# Changes to an antibody Fv against a RelE/ParE family toxin

The target was a bacterial RelE/ParE family toxin from a type II toxin-antitoxin system: MKVSYSKAFIKAIEKLSIDQKDTVSKIINQVKKAAVLSDIHNCRKLTAYKNVYRIRIGNYMAIFLFIILKDTVYFQYFLPRGEAYNKEYLKNIK

The starting design was an antibody Fv: VH: EVQLVESGGGLVQPGRSLRLSCTASGFTVSKYWMDWVRQAPGKGLEWVAEIMKVFGSDHTEYAESVKGRFTISRDDSKSIVYLQMNSLRTEDTALYYCTRETSPSGEEENDDGMDVWGKGTTVTVSS VL: DIQMTQSPSSVSASVGDRVTITCRASQSINNFLNWYQQKPGKAPKLLIYKASNLHSGVPSRFSGSGSGTDFTLTISSLQPEDFASYFCQQGFDYPDTFGGGTKVEME

In silico complex, binder last:
Amino acid sequence: MKVSYSKAFIKAIEKLSIDQKDTVSKIINQVKKAAVLSDIHNCRKLTAYKNVYRIRIGNYMAIFLFIILKDTVYFQYFLPRGEAYNKEYLKNIK
Amino acid sequence: EVQLVESGGGLVQPGRSLRLSCTASGFTVSKYWMDWVRQAPGKGLEWVAEIMKVFGSDHTEYAESVKGRFTISRDDSKSIVYLQMNSLRTEDTALYYCTRETSPSGEEENDDGMDVWGKGTTVTVSS
Amino acid sequence: DIQMTQSPSSVSASVGDRVTITCRASQSINNFLNWYQQKPGKAPKLLIYKASNLHSGVPSRFSGSGSGTDFTLTISSLQPEDFASYFCQQGFDYPDTFGGGTKVEME
């Protein structure tokens, strides 16, 4: 699958330790190699939102929009686990 | 002393190319997000391009108006950021600023914002 | 693209006045909003980063507020050196976008 990033997602990743960045990098590489969304470990759809998913990474969640026509995972947010269902973040995902 | 100095601007005809250079001093270029921002005469600011490290590799982003024509690049050993501008149009006429954008990996207290600007270099695209 | 609508486009003010400039984003940008000052013939200068944080060396008469879509830059008591143009910029998503600017000029 193709991968793209919001600027906010990149900024959140830069705050991580080197070890945490390595973990995220490996998971993103697995997403790039995935043929379908079900190949992605710890990935679940967020209910009530079209094509919005999350991947659990330790104490954080990567929130992405799946763009069906482009076969693209568009990472929008990288958030602490307790913030993933905050409507303020989710209403920006289109 | 932290400084950015742009060069390579000039008068060119439409369809021609120019390469802008931005020489950085006083900081490690690869630790920051480096941008080009342009300002047409009497106009506001327009973001053009950005280069930064993402997972140890260079990542680039472009404004739609320049995508496919302009290429941002960086030589970390020389502390130079480049903007290769191909297929220039009259709409590309502007003062081009090189900027340093801070990020969480930078050394500054501010972890966002374009906190260093050069004086700019003028590009005029005219017949 | 995230459009930044800045108002007013200009304001006439006197030394000592309180000046308020607003910036509205076409969608939520959280707190990823920066403010810049630009004097004629000079490069822009960072004033405020992440909506409300004063950049080093910026006088305390400058303040920023807001989150989401609506943001404000305030100059509490205008000084002679504050006559300039002011720009907001969102850094939430690509492409980065700037507001159209506000010129603060002497009455």
């Amino acid at each position: 699958m193709k991968v793209s990033y919001s600027k906010a997602f990149i900024k959140a990743i830069e705050k991580l330790s080197i070890d945490q960045k390595d973990t995220v990098s490996k998971i993103i590489n697995q997403v790039k190699k995935a043929a379908v969304l079900s190949d992605i470990h710890n990935c679940r759809k967020l209910t009530a939102y079209k094509n919005v998913y999350r991947i659990r990474i330790g104490n954080y969640m990567a929130i992405f929009l799946f763009i069906i026509l482009k076969d693209t995972v568009y990472f929008q947010y990288f958030l602490p686990r307790g913030e993933a269902y905050n409507k303020e973040y989710l209403k920006n995902i289109k | 002393e932290v400084q950015l100095v742009e060069s390579g601007g000039g008068l060119v005809q439409p369809g021609r190319s120019l390469r802008l250079s931005c020489t950085a001093s006083g900081f490690t270029v690869s630790k920051y997000w480096m941008d080009w921002v342009r300002q047409a005469p009497g106009k506001g600011l327009e973001w053009v391009a950005e280069i930064m490290k993402v997972f140890g590799s260079d990542h680039t982003e472009y404004a739609e108006s320049v995508k496919g024509r302009f290429t941002i690049s960086r030589d970390d050993s020389k502390s130079i950021v480049y903007l290769q501008m191909n297929s220039l149009r009259t709409e590309d006429t502007a003062l081009y600023y090189c900027t340093r954008e801070t990020s969480p990996s930078g050394e500054e207290e501010n972890d966002d914002g374009m906190d260093v600007w050069g004086k700019g270099t003028t590009v005029t695209v005219s017949s | 693209d995230i459009q930044m609508t800045q108002s007013p486009s200009s304001v006439s003010a006197s030394v000592g006045d309180r000046v308020t400039i607003t910036c509205r984003a076409s969608q939520s940008i959280n707190n990823f909003l920066n403010w810049y000052q630009q004097k004629p013939g000079k490069a822009p200068k960072l004033l405020i980063y992440k909506a409300s944080n004063l950049h080093s060396g910026v006088p305390s008469r400058f303040s920023g507020s807001g989150s989401g879509t609506d943001f404000t830059l305030t100059i509490s008591s205008l000084q002679p050196e504050d006559f300039a143009s002011y720009f907001c910029q969102q850094g939430f998503d690509y492409p980065d976008t700037f507001g159209g600017g506000t010129k603060v000029e002497m009455e």

Numbering is sequential along each chain rather than by an antibody scheme. Binder residues are marked VH or VL, and all others belong to the target.

The site centered on a lysine-rich helical stretch of the target. Its K7 formed salt bridges with VH E50, VH E101 and VL D96, its K11 paired with VH D112, and VH W33 lay across K7, I10, K11 and E14. The VH domain also reached target Y5 and a largely nonpolar patch around I13, V24 and I28, while VL extended toward Y74, Y77, E88, Y89 and N92. Nothing was measured in a laboratory: every structure and outcome here came from computational prediction.

Mutant 1. The change VL D96->K replaced an aspartate in CDR-L3 that lay against target K7 and formed a salt bridge with it. The mutant was expected to be a far weaker binder than the starting design and was dropped. Its complex could not be modelled reliably, so the new contacts were unknown. Reversing the charge probably turned an attraction to K7 into a repulsion.

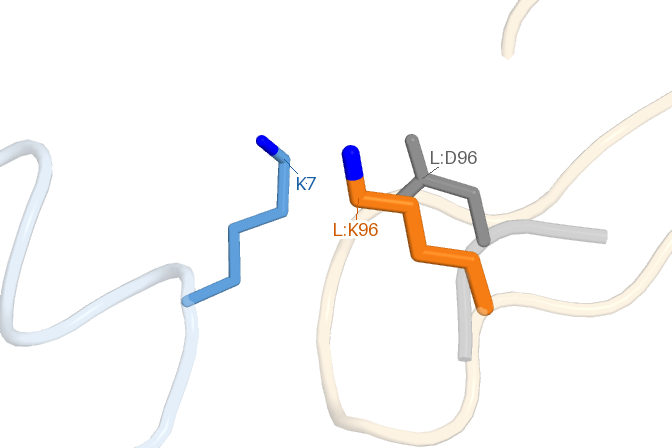
The change VL D96->K beside target K7, with the old side chain in gray, the new one in orange and the target residue in blue. Only one of the repeated predictions is pictured each time, with dashes for its possible hydrogen bonds; only those that persist from model to model count as bonds in the text.

Mutant 2. VL D93->F and VL Y94->E were made together. The aspartate had touched target S6 and hydrogen-bonded to Y74, and the tyrosine had rested against K7. The pair was predicted to destabilize the complex severely, and the starting design stayed. No trustworthy arrangement emerged. Losing either the hydrogen bond or the aromatic cover over K7 could have mattered, but this mutant could not separate them.

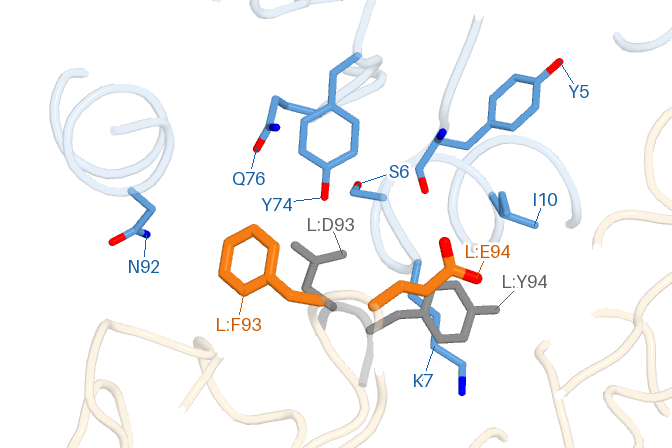
VL D93->F and VL Y94->E, with target residues including S6, K7 and Y74.

Mutant 3. VH P104->K replaced a CDR-H3 proline that contacted target E14 and K15, and VL F32->V replaced a ring lying against A8 and K11. The result was a poorer predicted binder and was not kept. The new lysine found no lasting partner, and the valine only grazed K11. Backbone hydrogen bonds also disappeared between VL S28 and target N92, and between VL F92 and target K7 and A8. Reduced packing may have loosened the wider interface, though neither change was tested alone.

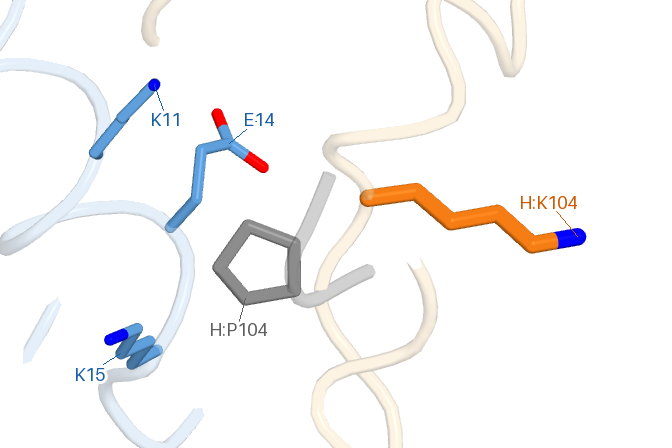
VH P104->K with target K11, E14 and K15.

Mutant 4. VL Y94->Q exchanged the tyrosine against target K7 for a neutral, flexible amide. This was predicted to be very harmful and was discarded. The Fv could not be placed on the target with any certainty. A tyrosine ring can shelter the hydrocarbon stem of a lysine, and its loss would account for both this glutamine and the glutamate in mutant 2.

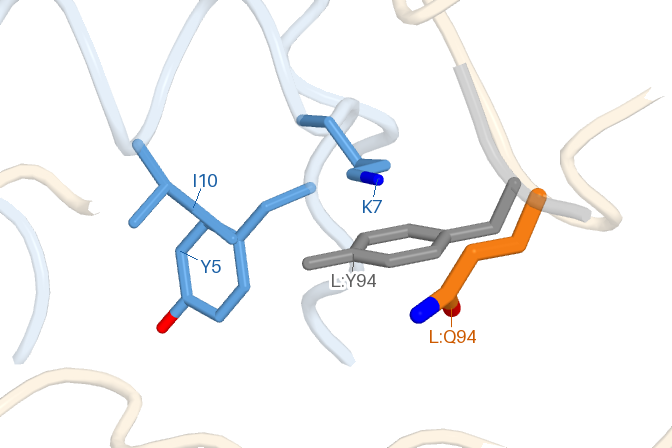
VL Y94->Q with target Y5, K7 and I10.

Mutant 5. VH F55->L altered a CDR-H2 phenylalanine that sat among target I13, K21, V24, S25 and I28. The change was predicted to be harmless but brought no gain, so the starting design remained. Leucine fell short of I28, kept the other contacts and added a backbone hydrogen bond to E14. The patch apparently accepted a sizeable nonpolar side chain without requiring a ring.

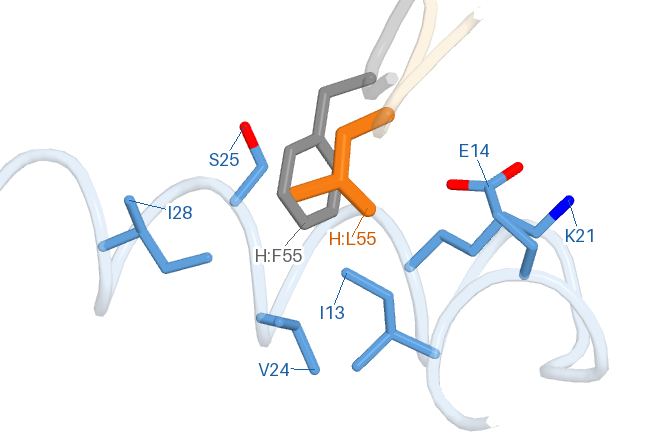
VH F55->L with target I13, E14, K21, V24, S25 and I28.

Mutant 6. VH S57->E was combined with VL F92->V. The serine had no consistent target contact, whereas the phenylalanine touched target A8 and Y77 and made main-chain hydrogen bonds with K7 and A8. This mutant was expected to be a stronger binder and became the best design so far, with both changes carried forward. The glutamate also stayed clear of the target. Valine preserved the main-chain bonds but gave up the side-chain packing, while VL F32 lost contact with A8 and VL D93 with S6. These contacts did not explain the gain. An added negative charge might have suited the lysine-rich target at a distance, but that was not tested separately.

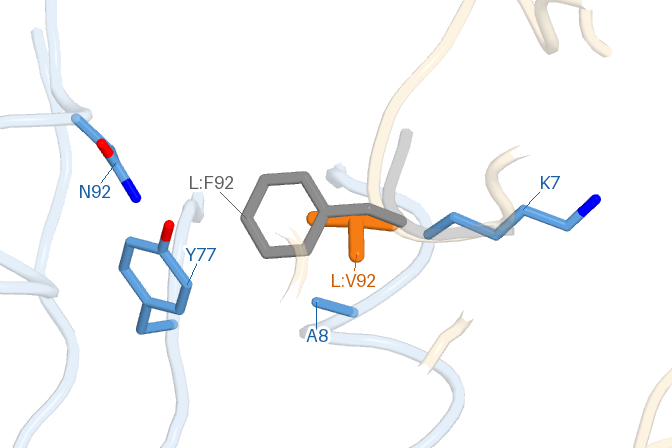
VL F92->V with target K7, A8, Y77 and N92.

Mutant 7. VH F55->L was made in the new background, where the phenylalanine touched target I13, V24, S25 and I28. Predicted binding was about level with the best design so far, and phenylalanine stayed. Leucine lost I28 but reached K21 and made a backbone hydrogen bond to E14. Elsewhere, VL D93 regained S6, VH V54 lost Y5, and VH W33 and VH S103 lost their hydrogen bonds to E14. The gains and losses may have roughly cancelled.

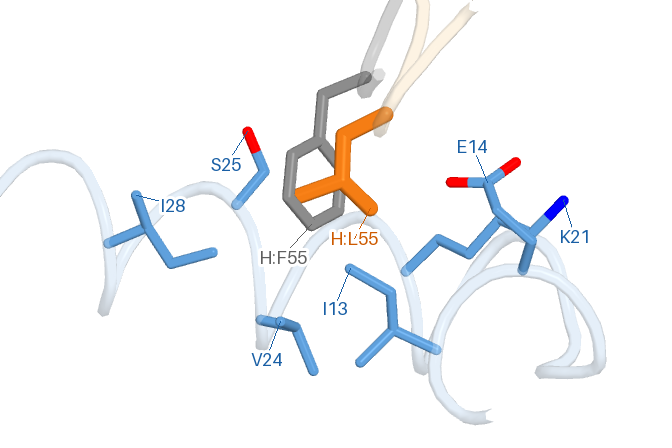
VH F55->L among target residues including I13, V24, S25 and I28.

Mutant 8. VH V54->L lengthened a CDR-H2 side chain that lay against target Y5 and I10. The change was predicted to stabilize the complex and joined the best design so far. Leucine touched the same residues, and VL D93 recovered its contact with S6. The longer side chain probably filled the nonpolar space beside Y5 and I10 more completely, a difference that the names of its partners alone would not reveal.

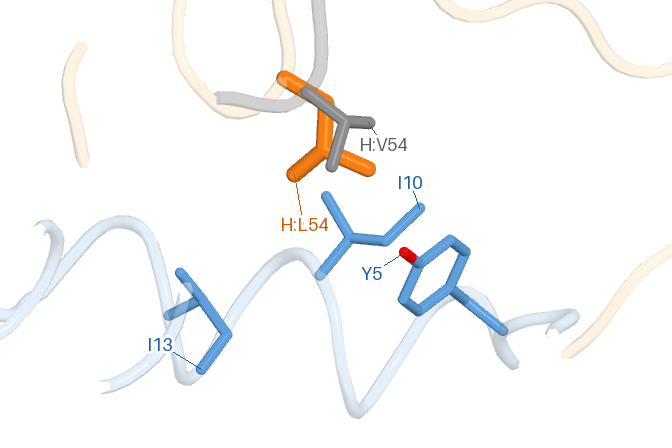
VH V54->L with target Y5, I10 and I13.

Mutant 9. VH L54->V and VL V92->F restored two starting residues. The leucine had contacted target Y5 and I10, and the valine had bonded through its main chain to K7 and A8. The mutant was expected to be a weaker binder and was set aside. VH V54 reached only I10. VL F92 regained packing against A8 and Y77 but lost the bond to K7, and VL S28 lost its hydrogen bond to E88. Given mutant 8, shortening VH L54 was a likely contributor.

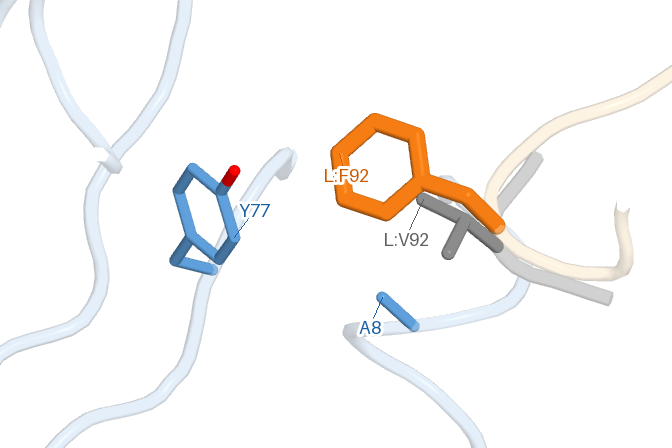
VL V92->F with target A8 and Y77.

Mutant 10. VL S28->E replaced a CDR-L1 serine that had a hydrogen bond to target E88 and a backbone hydrogen bond to N92. The change was predicted to be neutral and was not adopted. Glutamate kept the backbone bond and settled against N92, but brought its negative charge near E88. The extra packing may have offset the repulsion, or water may have screened the charges.

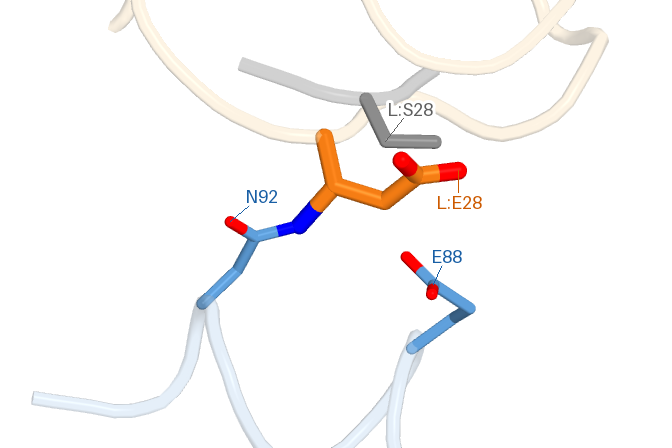
VL S28->E with target E88 and N92.

Mutant 11. VL V92->F was made alone, at the valine whose main chain bonded to target K7 and A8. The mutant was an equivalent predicted binder, so valine remained. As in mutant 9, the ring contacted A8 and Y77, while the bond to K7 and that between VL S28 and E88 were lost. This trade appeared to cost little, which pointed to VH L54->V as the cause of the decline in mutant 9. It also cautioned against crediting VL V92 alone for mutant 6.

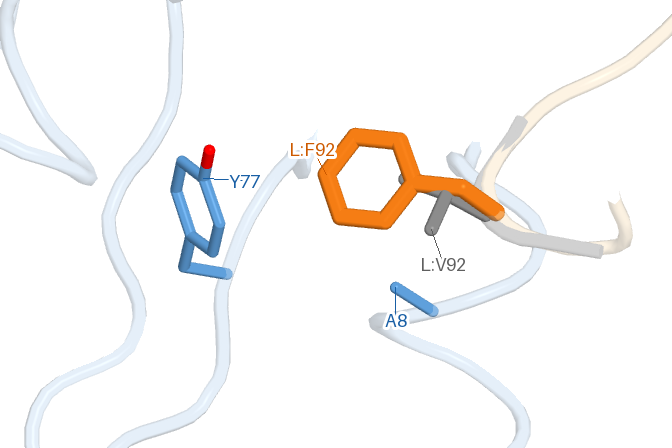
VL V92->F beside target A8 and Y77.

Mutant 12. VH S105->R changed a CDR-H3 serine that touched target E14 and held it through backbone and side-chain hydrogen bonds. The predicted stability of the complex hardly moved, and serine was retained. Arginine still lay against E14, but without those bonds and with its charge close to K21. General attraction to E14 might have compensated, although the contacts did not show why the change was tolerated.

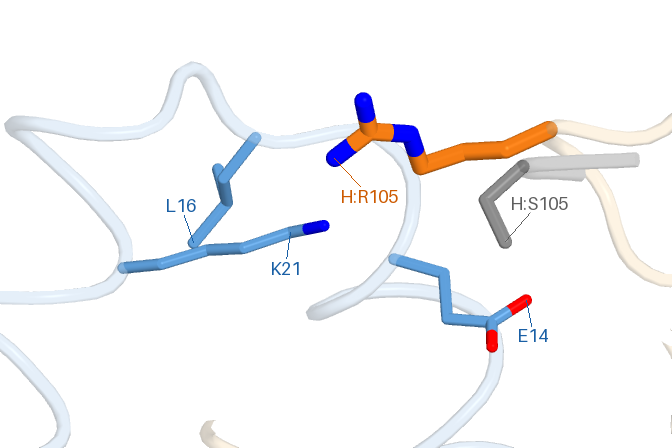
VH S105->R with target E14, L16 and K21.

Mutant 13. VH F55->Q was paired with VL G91->W. The phenylalanine had covered target I13, V24, S25 and I28, and the glycine had made a backbone hydrogen bond to K11. This was a far poorer predicted binder and was rejected. Glutamine offered only a hydrogen bond to S25, while tryptophan pressed against K7 and K11 without the glycine's bond. VH W33 lost its hold on E14, and VH L54 lost Y5. New salt bridges joined VH E101 to K11 and VH D112 to K15, and VL F32 reached Y77. Uncovering the nonpolar patch, crowding the helix with tryptophan, or both may have shifted the Fv at a cost the new contacts could not repay.

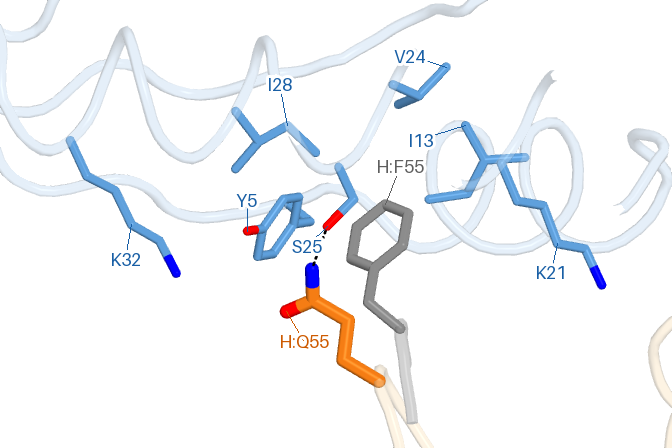
VH F55->Q with target residues including I13, V24, S25 and I28.

Mutant 14. VH S103->H replaced a CDR-H3 serine hydrogen-bonded to target E14. It was predicted to be harmless, with no advantage, and was left out. Histidine made only glancing contact with E14. The serine's bond was probably dispensable because VH W33 and VH S105 also engaged that glutamate.

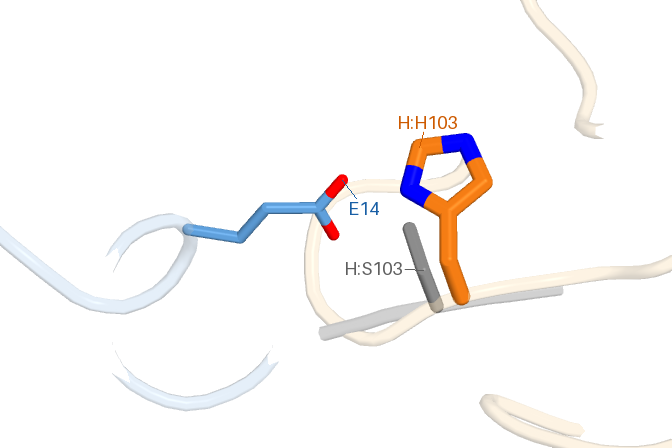
VH S103->H with target E14.

Mutant 15. VL N30->F changed a CDR-L1 asparagine that only brushed target Y89. The change was predicted to be helpful and was carried into the best design so far. Phenylalanine lay against Y77, E88 and Y89. Its ring likely made use of a tyrosine-rich surface that the smaller, polar asparagine had left mostly uncovered, and no contacts were lost elsewhere.

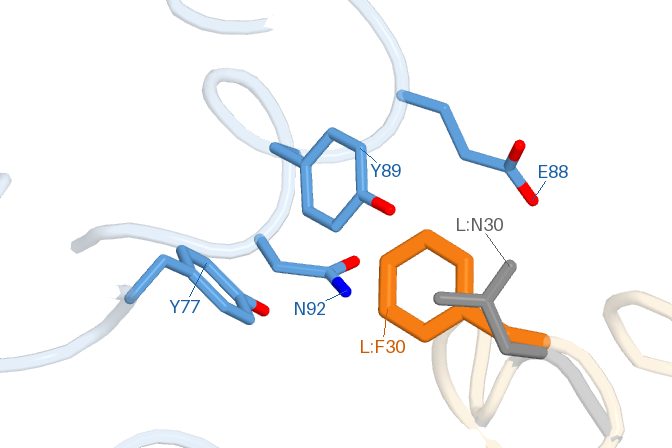
VL N30->F with target Y77, E88, Y89 and N92.

Mutant 16. VH F55->I and VL Y94->Q replaced the phenylalanine on target I13, V24, S25 and I28 and the tyrosine on S6 and K7. The mutant was expected to be a much weaker binder and was not kept. No dependable structure was obtained. VL Y94->Q alone had been very harmful in the prediction for mutant 4 and could have sufficed here, so the effect of isoleucine remained unknown.

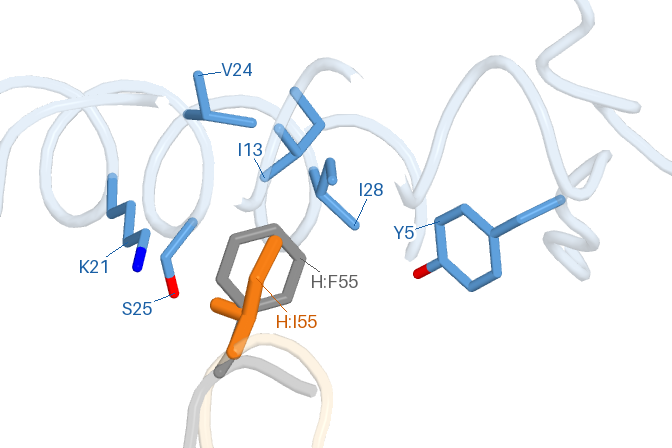
VH F55->I with target Y5, I13, K21, V24, S25 and I28.

Mutant 17. VH L54->N put a polar side chain of similar size in place of the leucine touching target Y5 and I10. It was predicted to destabilize the complex, and leucine stayed. Asparagine scarcely reached either residue. Together with the valine results, this suggested that the position benefited from both length and nonpolar character.

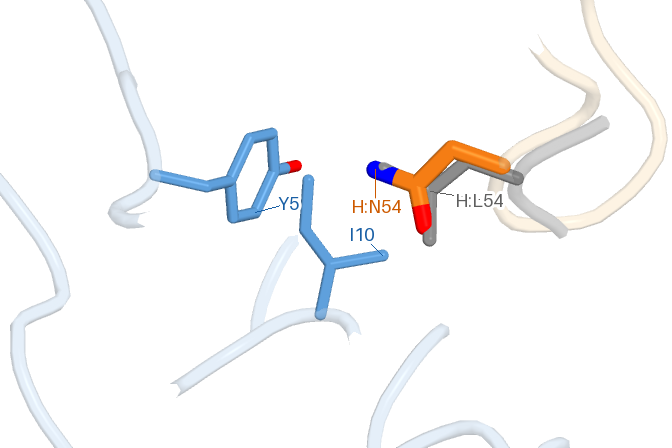
VH L54->N with target Y5 and I10.

Mutant 18. VH P104->A was combined with VL V92->F. The proline had rested against target K11 and K15, and the valine had made main-chain bonds with K7 and A8. The pair was predicted to be harmful and was dropped. Alanine touched E14 instead, VH S105 lost all its contact with E14, and VL K50 came near the like charge of K15. VL F92 again contacted A8 and Y77 and lost the bond to K7. Since VL V92->F had been neutral in mutant 11, the proline change was the likelier cause. Its rigid ring may have held CDR-H3 in shape, which would also fit mutant 3.

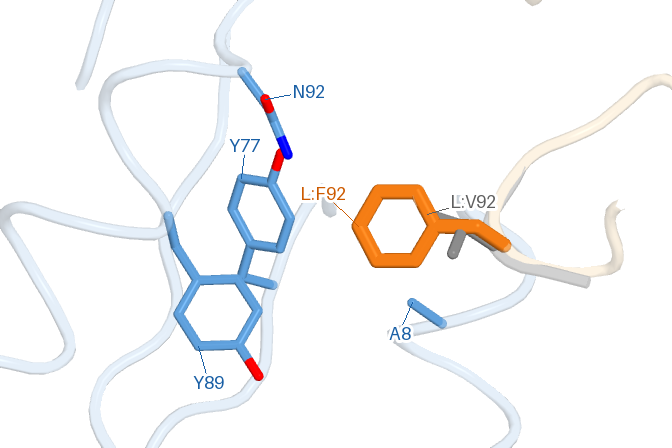
VL V92->F with target A8, Y77, Y89 and N92.

The best design overall was mutant 15, which carried VH V54->L, VH S57->E, VL N30->F and VL F92->V. It was a far better predicted binder than the starting design, and its interface was modelled with confidence.

Its sequence was: VH: EVQLVESGGGLVQPGRSLRLSCTASGFTVSKYWMDWVRQAPGKGLEWVAEIMKLFGEDHTEYAESVKGRFTISRDDSKSIVYLQMNSLRTEDTALYYCTRETSPSGEEENDDGMDVWGKGTTVTVSS VL: DIQMTQSPSSVSASVGDRVTITCRASQSIFNFLNWYQQKPGKAPKLLIYKASNLHSGVPSRFSGSGSGTDFTLTISSLQPEDFASYFCQQGVDYPDTFGGGTKVEME

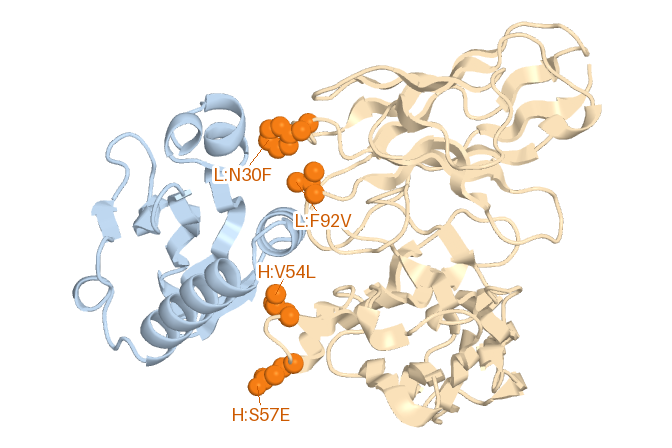
The whole final complex, with the target in pale blue, the binder in pale orange and the side chains that differ from the start as orange spheres.

The predictions favored a binder that met the target's helical lysines with acidic and aromatic side chains. VH E50, VH E101 and VL D96 paired with K7, VH D112 paired with K11, and VH W33, VL F32 and VL Y94 supplied rings alongside them. Of these, VL D96 and VL Y94 had direct support from single changes. Around that center, the predictions favored nonpolar cover: leucine at VH 54 for Y5 and I10, phenylalanine or leucine at VH 55 for the patch around I13 and V24, and phenylalanine at VL 30 for Y77 and Y89. VL 92 accepted valine or phenylalanine, and VL 28, VH 103 and VH 105 each tolerated the replacement tried.

The predictions argued against a positive charge at VL 96, loss of the ring at VL 94, and a short or polar side chain at VH 54. Less certainly, because the evidence came from paired changes, they favored keeping VH P104, VL F32, VL G91 and VL D93, and avoiding a polar side chain at VH 55.